Mutating a minibinder against PTS sugar transporter subunit IIA

Target, PTS sugar transporter subunit IIA from Eubacteriales: MMDIASVLKKDRIILDLDAKDKNEALAKLTDLLFESGALNDKDAFLGDVLSREEISTTGIGNGIAIPHGKSLSVKETTVAIGRLKNETEWESVDGKPVKLVVLLAVNEADKTGVHVKLLSNMARKLASEENCKRLLDAKDADEIIKIFGE

Starting binder: FKEFARYAKRAISGNSDDPKRILWLIYLILLERYDEEQEEEMKRRGLTSEEDVKRLIAKYVKKASEKFDELLREYKSGEDLRVIFEEVVSQ

Computed backbone of the complex, before any changes:
């Protein structure tokens, strides 16, 4: 089973991300993906993420959002994780701001259910309130990776 | 098409936070599952115009929302939410 831990890299995790709003948070995480070699075209990827966000909010509650995009601009399927320095508005289902953003970047050429499989794996981890708290309290990127690998 | 997601969010608003969170995860997974079907239909039919793409997106968002409403009714009738969740995530 493909899981989030198998596509996480430490250089794509930031635990003190400074962003004033949702759009800046997404743009900075997209920049991180681009600068770490995951994207051919950051504007195309960010555009897809924002379009999906317009269909439905990815703020799932407990201070967590799981935005995602699927694009030919993604070289290999991966994840960027940002814990925000300051909570930000995200239109979350529980009406609370977001502090942890898990941005899924899926290579569009990976068509046979990769996006759904990764999203489902992430959802299993995030269905646990204990895991959500552990992620929000994690001291470093290694703890984040450990939690998703369990 | 974002009207369907607003309706879905409204439909779960009466639940406590934990069921609400799990139901929203279900909805997001359904949206992506039907997005895969939408992409296959778009490619099969050769659709490229902005209007055709928007109509198809609306069609499949509606399908996902209808499936979500079905699952929500099962939950409200007493079905175990964890069973519903596992059915969705295991597909």
């Amino acid at each position: 089973m493909m899981d989030i831990a198998s596509v996480l890299k430490k250089d794509r995790i930031i635990l003190d991300l400074d962003a004033k709003d949702k759009n800046e948070a997404l743009a900075k995480l997209t920049d991180l993906l681009f600068e770490s070699g995951a994207l051919n075209d950051k504007d195309a990827f960010l555009g897809d993420v924002l379009s999906r966000e317009e269909i439905s909010t990815t703020g799932i509650g407990n201070g967590i959002a799981i935005p995602h995009g699927k694009s030919l601009s993604v070289k290999e399927t991966t994840v960027a994780i940002g814990r925000l320095k300051n909570e930000t508005e995200w239109e979350s289902v529980d009406g609370k701001p977001v502090k942890l953003v898990v941005l899924l970047a899926v290579n569009e050429a990976d068509k046979t259910g990769v996006h759904v499989k990764l999203l489902s794996n992430m959802a299993r981890k995030l269905a646990s309130e204990e895991n959500c708290k552990r992620l929000l309290d994690a001291k470093d990127a290694d703890e984040i990776i450990k939690i998703f690998g369990e | 098409f974002k009207e369907f997601a607003r309706y879905a969010k409204r439909a779960i608003s009466g639940n406590s936070d934990d069921p609400k969170r799990i139901l929203w995860l279900i909805y997001l997974i359904l949206l992506e599952r039907y997005d895969e079907e939408q992409e296959e239909e778009m490619k099969r039919r050769g659709l490229t115009s902005e209007e055709d793409v928007k109509r198809l997106i609306a069609k499949y968002v509606k399908k996902a929302s209808e499936k979500f409403d079905e699952l929500l009714r099962e939950y409200k009738s007493g079905e175990d939410l964890r069973v519903i969740f596992e059915e969705v995530v295991s597909q």

All structures and binding effects here are computed predictions that experiments would have to confirm.

Step 1. Checked three binder mutations in silico, A to I at position 5, K to R at position 9 and Y to K at position 60; looks like a large downgrade in predicted binding. The parent, here the starting design, stays. Its K9 only grazes target E91, and A5 and Y60 have no stable target contact. The variant has no reliable pose, so the cause is unresolved.

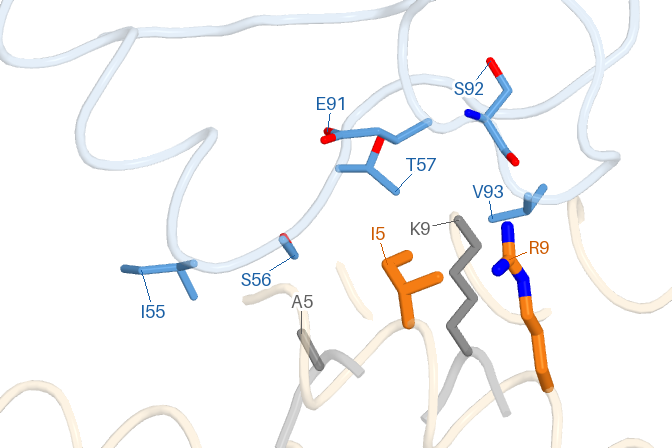
K9R and A5I laid onto the parent's pose near target I55, E91 and V93, with old side chains gray, new ones orange and target residues blue. In every panel, a dashed line is a polar contact in that particular model; the text counts only contacts that most of the models share.

Step 2. The variant with K to R at position 9, L to E at position 28 and I to M at position 29 is predicted to be strongly affinity-lowering and is dropped. In the parent's helix 2, L28 rests on target I66 and I29 on target L119. The variant cannot be placed with confidence. A charge against nonpolar I66 is a plausible cost, but no mutation is isolated.

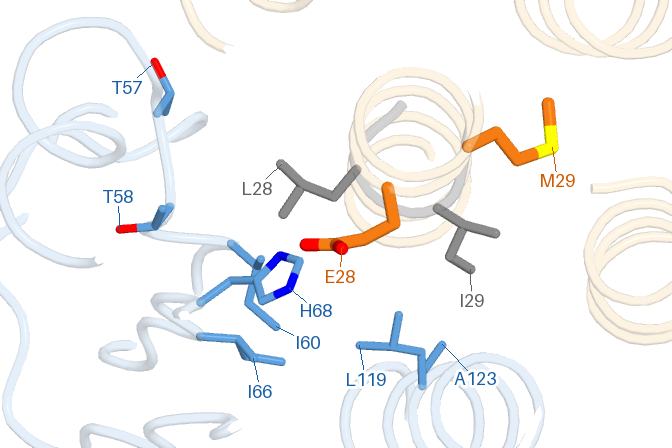
L28E and I29M with target I60, I66, H68 and L119.

Step 3. Y to Q at position 27 likely makes a much looser binder than the parent, by prediction, and is not kept. Binder Y27, in helix 2, has no lasting target contact, and the variant yields no trustworthy pose. The contacts do not explain the loss.

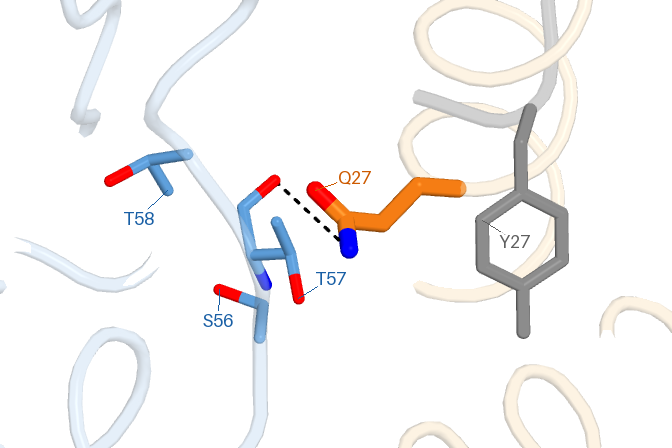
Y27Q with target S56, T57 and T58.

Step 4. Seemingly, with E to K at position 32, predicted affinity is far lower than the parent's. Binder E32 hydrogen-bonds to target H115 and lies against H115 and L119. K32 keeps L119 and trades H115 for target H68, but brings a positive charge close to target R52. Repulsion and the lost H115 bond probably outweigh the new contact. E32 stays.

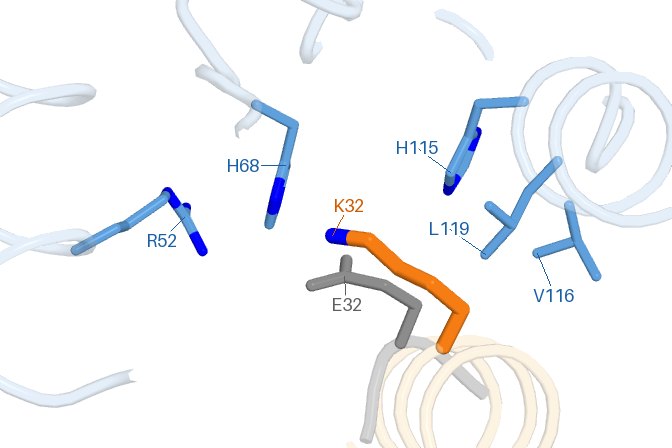
E32K with target R52, H68, H115 and L119.

Step 5. Checked L to W at position 28 with K to N at position 43; looks like a downgrade in modelled binding, so the parent stands. Binder W28 extends the leucine's contact with target I66 to T58 and H68, while N43 removes a like-charge approach to target K111. Both sound helpful, yet the pair loses. The indole may be too bulky here, though it is not tested alone.

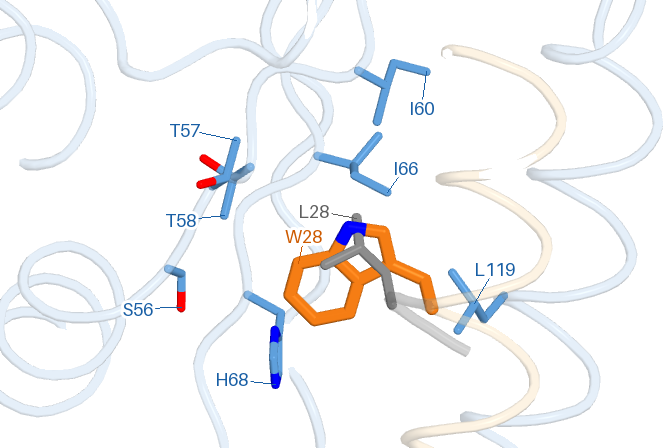
L28W with target T58, I66 and H68.

Step 6. Variant N to L at position 15 is predicted to be affinity-enhancing and becomes the parent. Neither side chain at this loop position holds a target contact. Elsewhere, binder Y27 gains a hydrogen bond and packing with target S56, and binder R33 meets target V116. Binder D18 leaves the like-charged target E129, while binder R21 loses its hold on target A127. The benefit seems indirect, perhaps through how the loop seats helix 2.

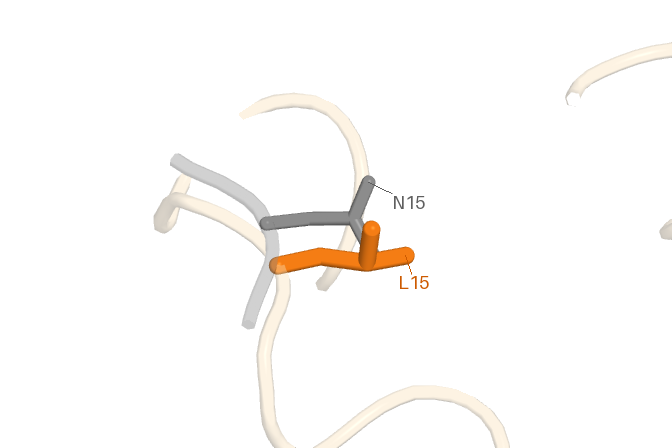
N15L, with no target residue close enough to draw.

Step 7. Together, K to R at position 9, F to L at position 85 and V to A at position 89 likely make a tighter binder in the prediction, and all three are carried forward. Binder R9 lies on target V93, where K9 only skimmed T57 and E91. In helix 4, L85 keeps target A123 but gives up R124 and A127. A89 retains target S120 and R124 and adds a backbone hydrogen bond to R124. Binder R21 also regains its bond to the target A127 backbone. Smaller side chains may let helix 4 settle better, but the credit cannot be divided.

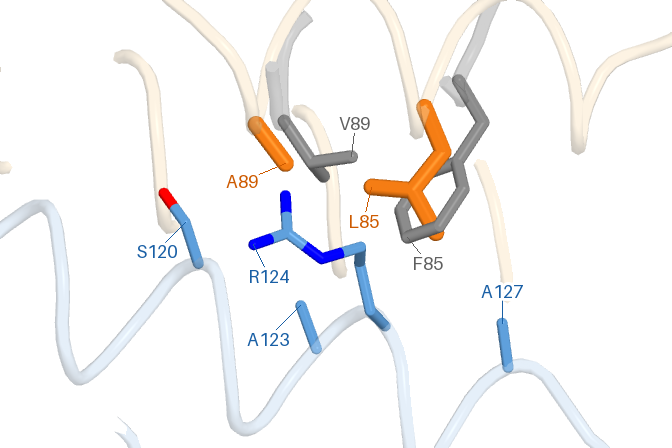
F85L and V89A with target S120, A123, R124 and A127.

Step 8. Seemingly, I to H at position 29 leaves predicted affinity far below the parent's, and I29 stays. The binder's isoleucine nestles against target S120 and A123. Histidine exchanges that packing for a hydrogen bond to S120, and binder R21 loses a salt bridge to target E129. New polar contacts from binder R9 to target T57 and E91 do not compensate. This helical face appears to prefer a nonpolar fit.

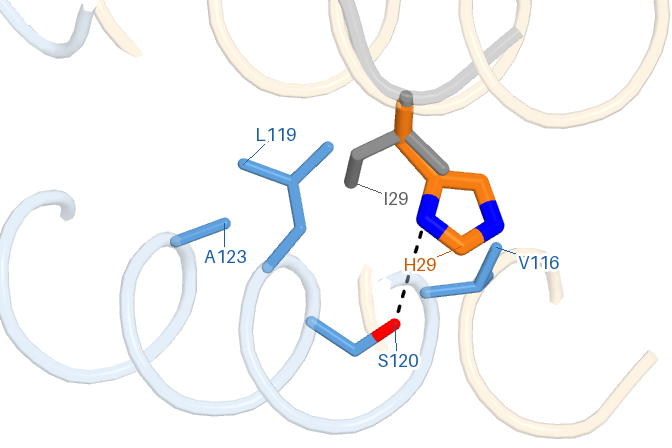
I29H with target V116, L119, S120 and A123.

Step 9. Checked V to I at position 53; looks like a wash for predicted binding, and the parent stays. Neither residue at this helix 3 position engages the target, consistent with an extra methylene mattering little.

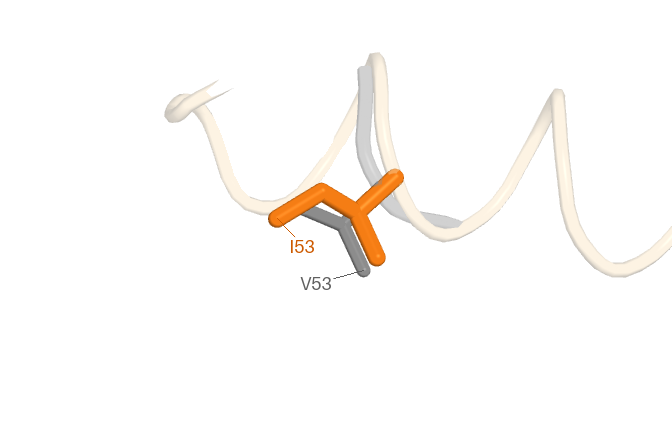
V53I, with no target residue in drawing range.

Step 10. The variant with D to K at position 35 and E to R at position 87 is modelled as affinity-enhancing and becomes the parent. Binder D35 only brushed target R52, and K35, E87 and R87 make no persistent target contact. Elsewhere, binder F1 gains target I55, and binder R21 gains target I60 and C132 while leaving G61. Binder A5 and R9 lose target I55 and V93, respectively. The more positive binder may sit differently, but no direct contact explains the gain.

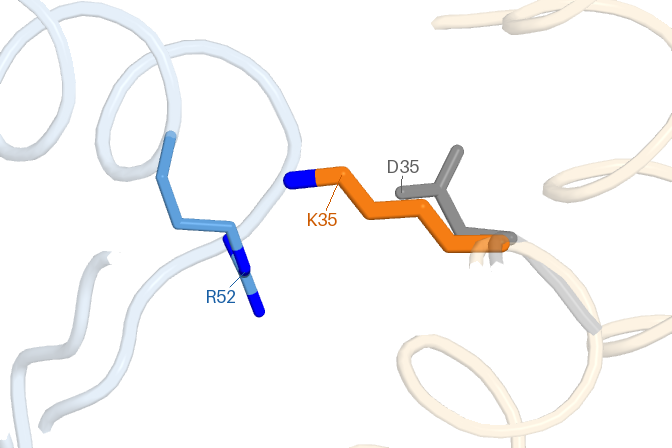
D35K with target R52.

Step 11. Y to Q at position 27 with M to A at position 42 likely makes the binder neither tighter nor looser, as modelled, and is not kept. Binder Y27 and Q27 both just reach target S56, and position 42 stays out of contact. The same Q27 was very costly in step 3, so its effect seems to depend on the surrounding sequence.

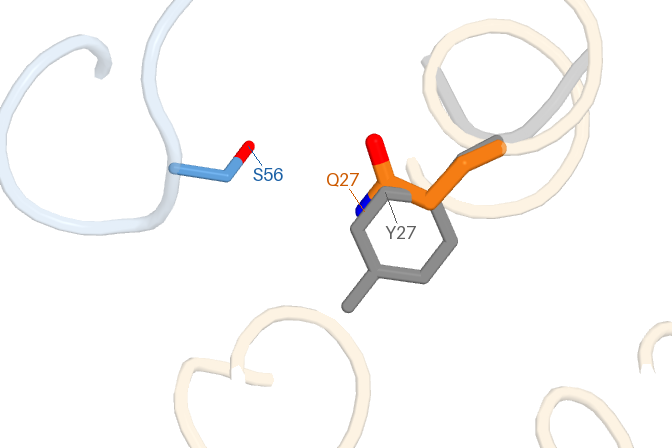
Y27Q with target S56.

Step 12. Seemingly, with K to R at position 20, R to V at position 21 and E to A at position 86, computed affinity is far lower, and the parent remains. There, K20 leans on target V93, and E86 forms a salt bridge with target R124. Binder R21 lies along target I60 and C132 and hydrogen-bonds to the backbone of L126 and A127. The variant has no dependable pose. Valine and alanine cannot supply those side-chain bonds, a likely cost, though their shares are unknown.

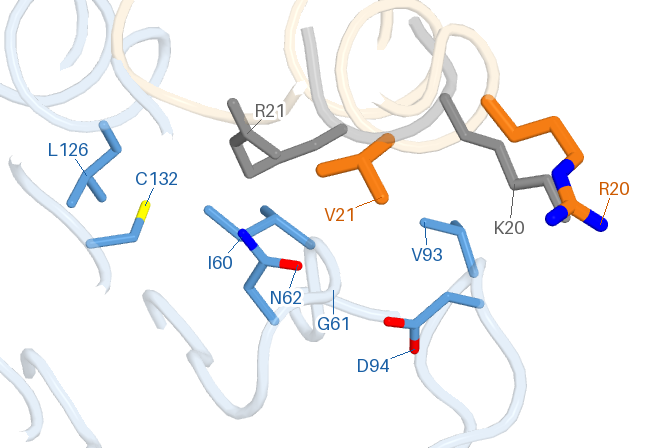
R21V and K20R laid onto the parent's pose near target I60, V93, L126 and C132.

Step 13. Checked L to I at position 28 with S to K at position 77; looks like a wash in computed binding, and neither is kept. Binder I28 keeps target I66 and picks up L119, which binder I29 loses. Position 77 stays clear of the target. Beside steps 2 and 5, this suggests that a medium aliphatic side chain suits position 28.

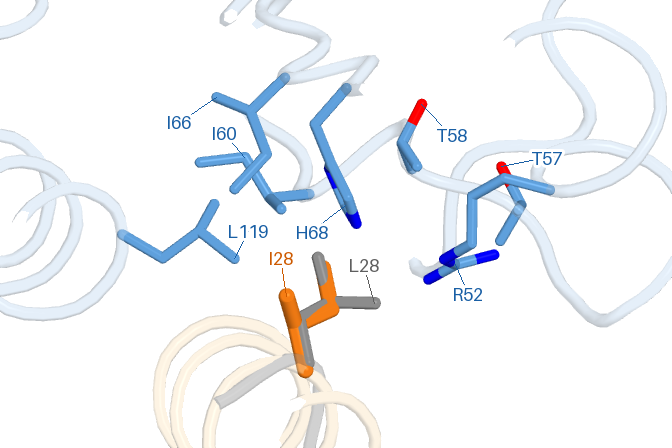
L28I with target I60, I66 and L119.

Step 14. Variant K to R at position 62 is predicted to be affinity-preserving, leaving the parent in place. This helix 3 mutation keeps the charge and makes no target contact. A salt bridge appears between binder E36 and target K70 without evident benefit.

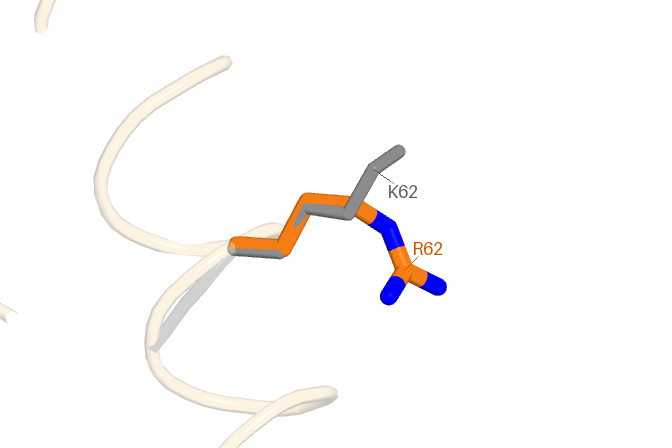
K62R, with no target residue near enough to show.

Step 15. V to I at position 53, now on the newer parent, likely gives neither tighter nor looser predicted binding and is not kept. As in step 9, the position stays off the interface. Binder E36 again pairs with target K70.

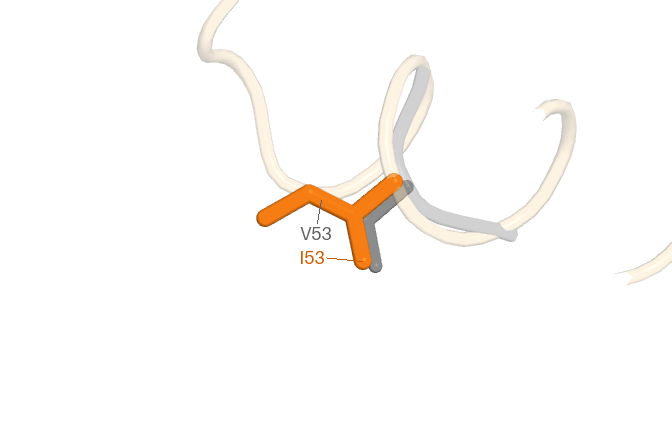
V53I, with no target residue close enough to draw.

Step 16. Seemingly, E to V at position 79 leaves modelled affinity about the same, and the parent stays. This binder loop position touches the target in neither form. Binder R82 slips off target A127 at no apparent cost.

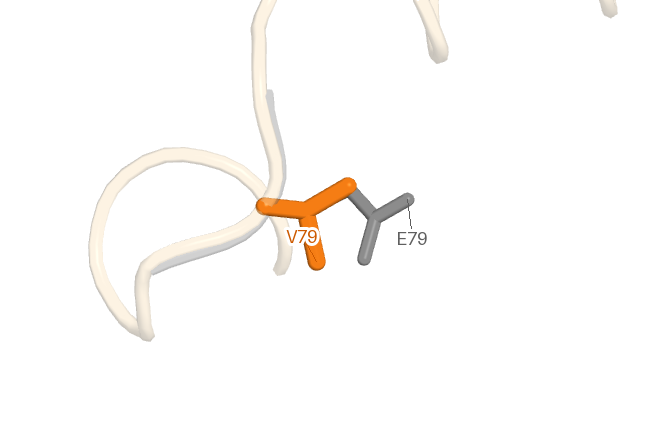
E79V, with no target residue in drawing range.

Step 17. Checked E to R at position 70; looks like a wash for predicted affinity and is not adopted. The charge reversal is in binder helix 3, without target contact. Packing on target I55 passes from binder F1 to K2 and A5, and on target V93 from binder K20 to R9, while binder D17 loses its salt bridge to target K96. Added positive charge alone does not seem sufficient.

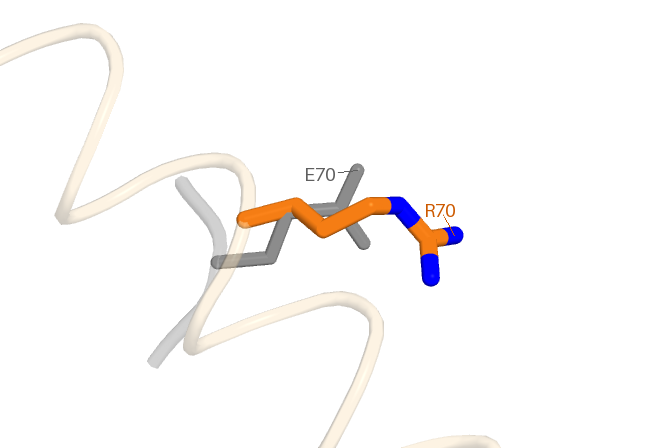
E70R, with no target residue near enough to show.

Step 18. Variant R to K at position 9 is predicted to be affinity-preserving, so R9 stays. Binder R9 hydrogen-bonds to the backbone of target E91 and S92 and rests on E91. K9 keeps the E91 bond and lies on target V93. Either long, basic side chain appears to serve this loop.

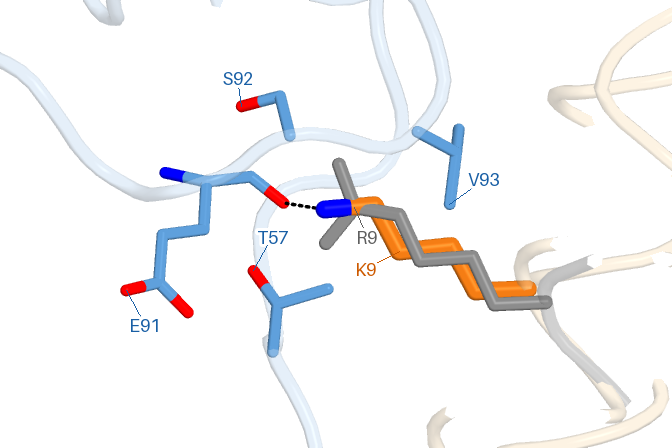
R9K with target T57, E91, S92 and V93.

The best design is the step 10 variant, which also carries the mutations from steps 6 and 7. It is predicted to bind far better than the start, with a confidently modelled interface.

Final binder: FKEFARYARRAISGLSDDPKRILWLIYLILLERYKEEQEEEMKRRGLTSEEDVKRLIAKYVKKASEKFDELLREYKSGEDLRVILERVASQ

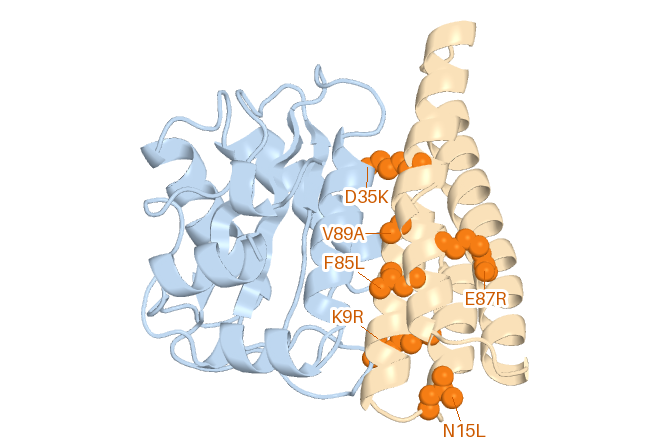
The final complex, with the target pale blue, the binder pale orange and side chains that differ from the start as orange spheres.

The predictions favor an interface carried by binder helix 2, with a nonpolar center. Binder W24 covers target T57, I60 and V93, and binder L25 covers target I60, A123, L126 and A127, although neither is mutated here. Position 28 suits leucine or isoleucine against target I66, and position 29 suits isoleucine against target L119, S120 and A123.

Around that center, the models favor an acid at binder position 32, where glutamate pairs with target R52 and hydrogen-bonds to H68 and H115. They also support keeping binder R21 for the target L126 and A127 backbone and binder E86 for target R124, though these are only changed together. Arginine or lysine serves at position 9. Binder L15 helps indirectly, while L85 and A89 with R9, and K35 with R87, are favored only as groups.

The clearest mutations to avoid are lysine at binder position 32 and histidine at 29. Glutamate or tryptophan at 28 is suspect, and replacing Y27 is risky in some backgrounds. The mutations tried at positions 53, 62, 70, 77 and 79, all out of contact with the target, offer no predicted gain.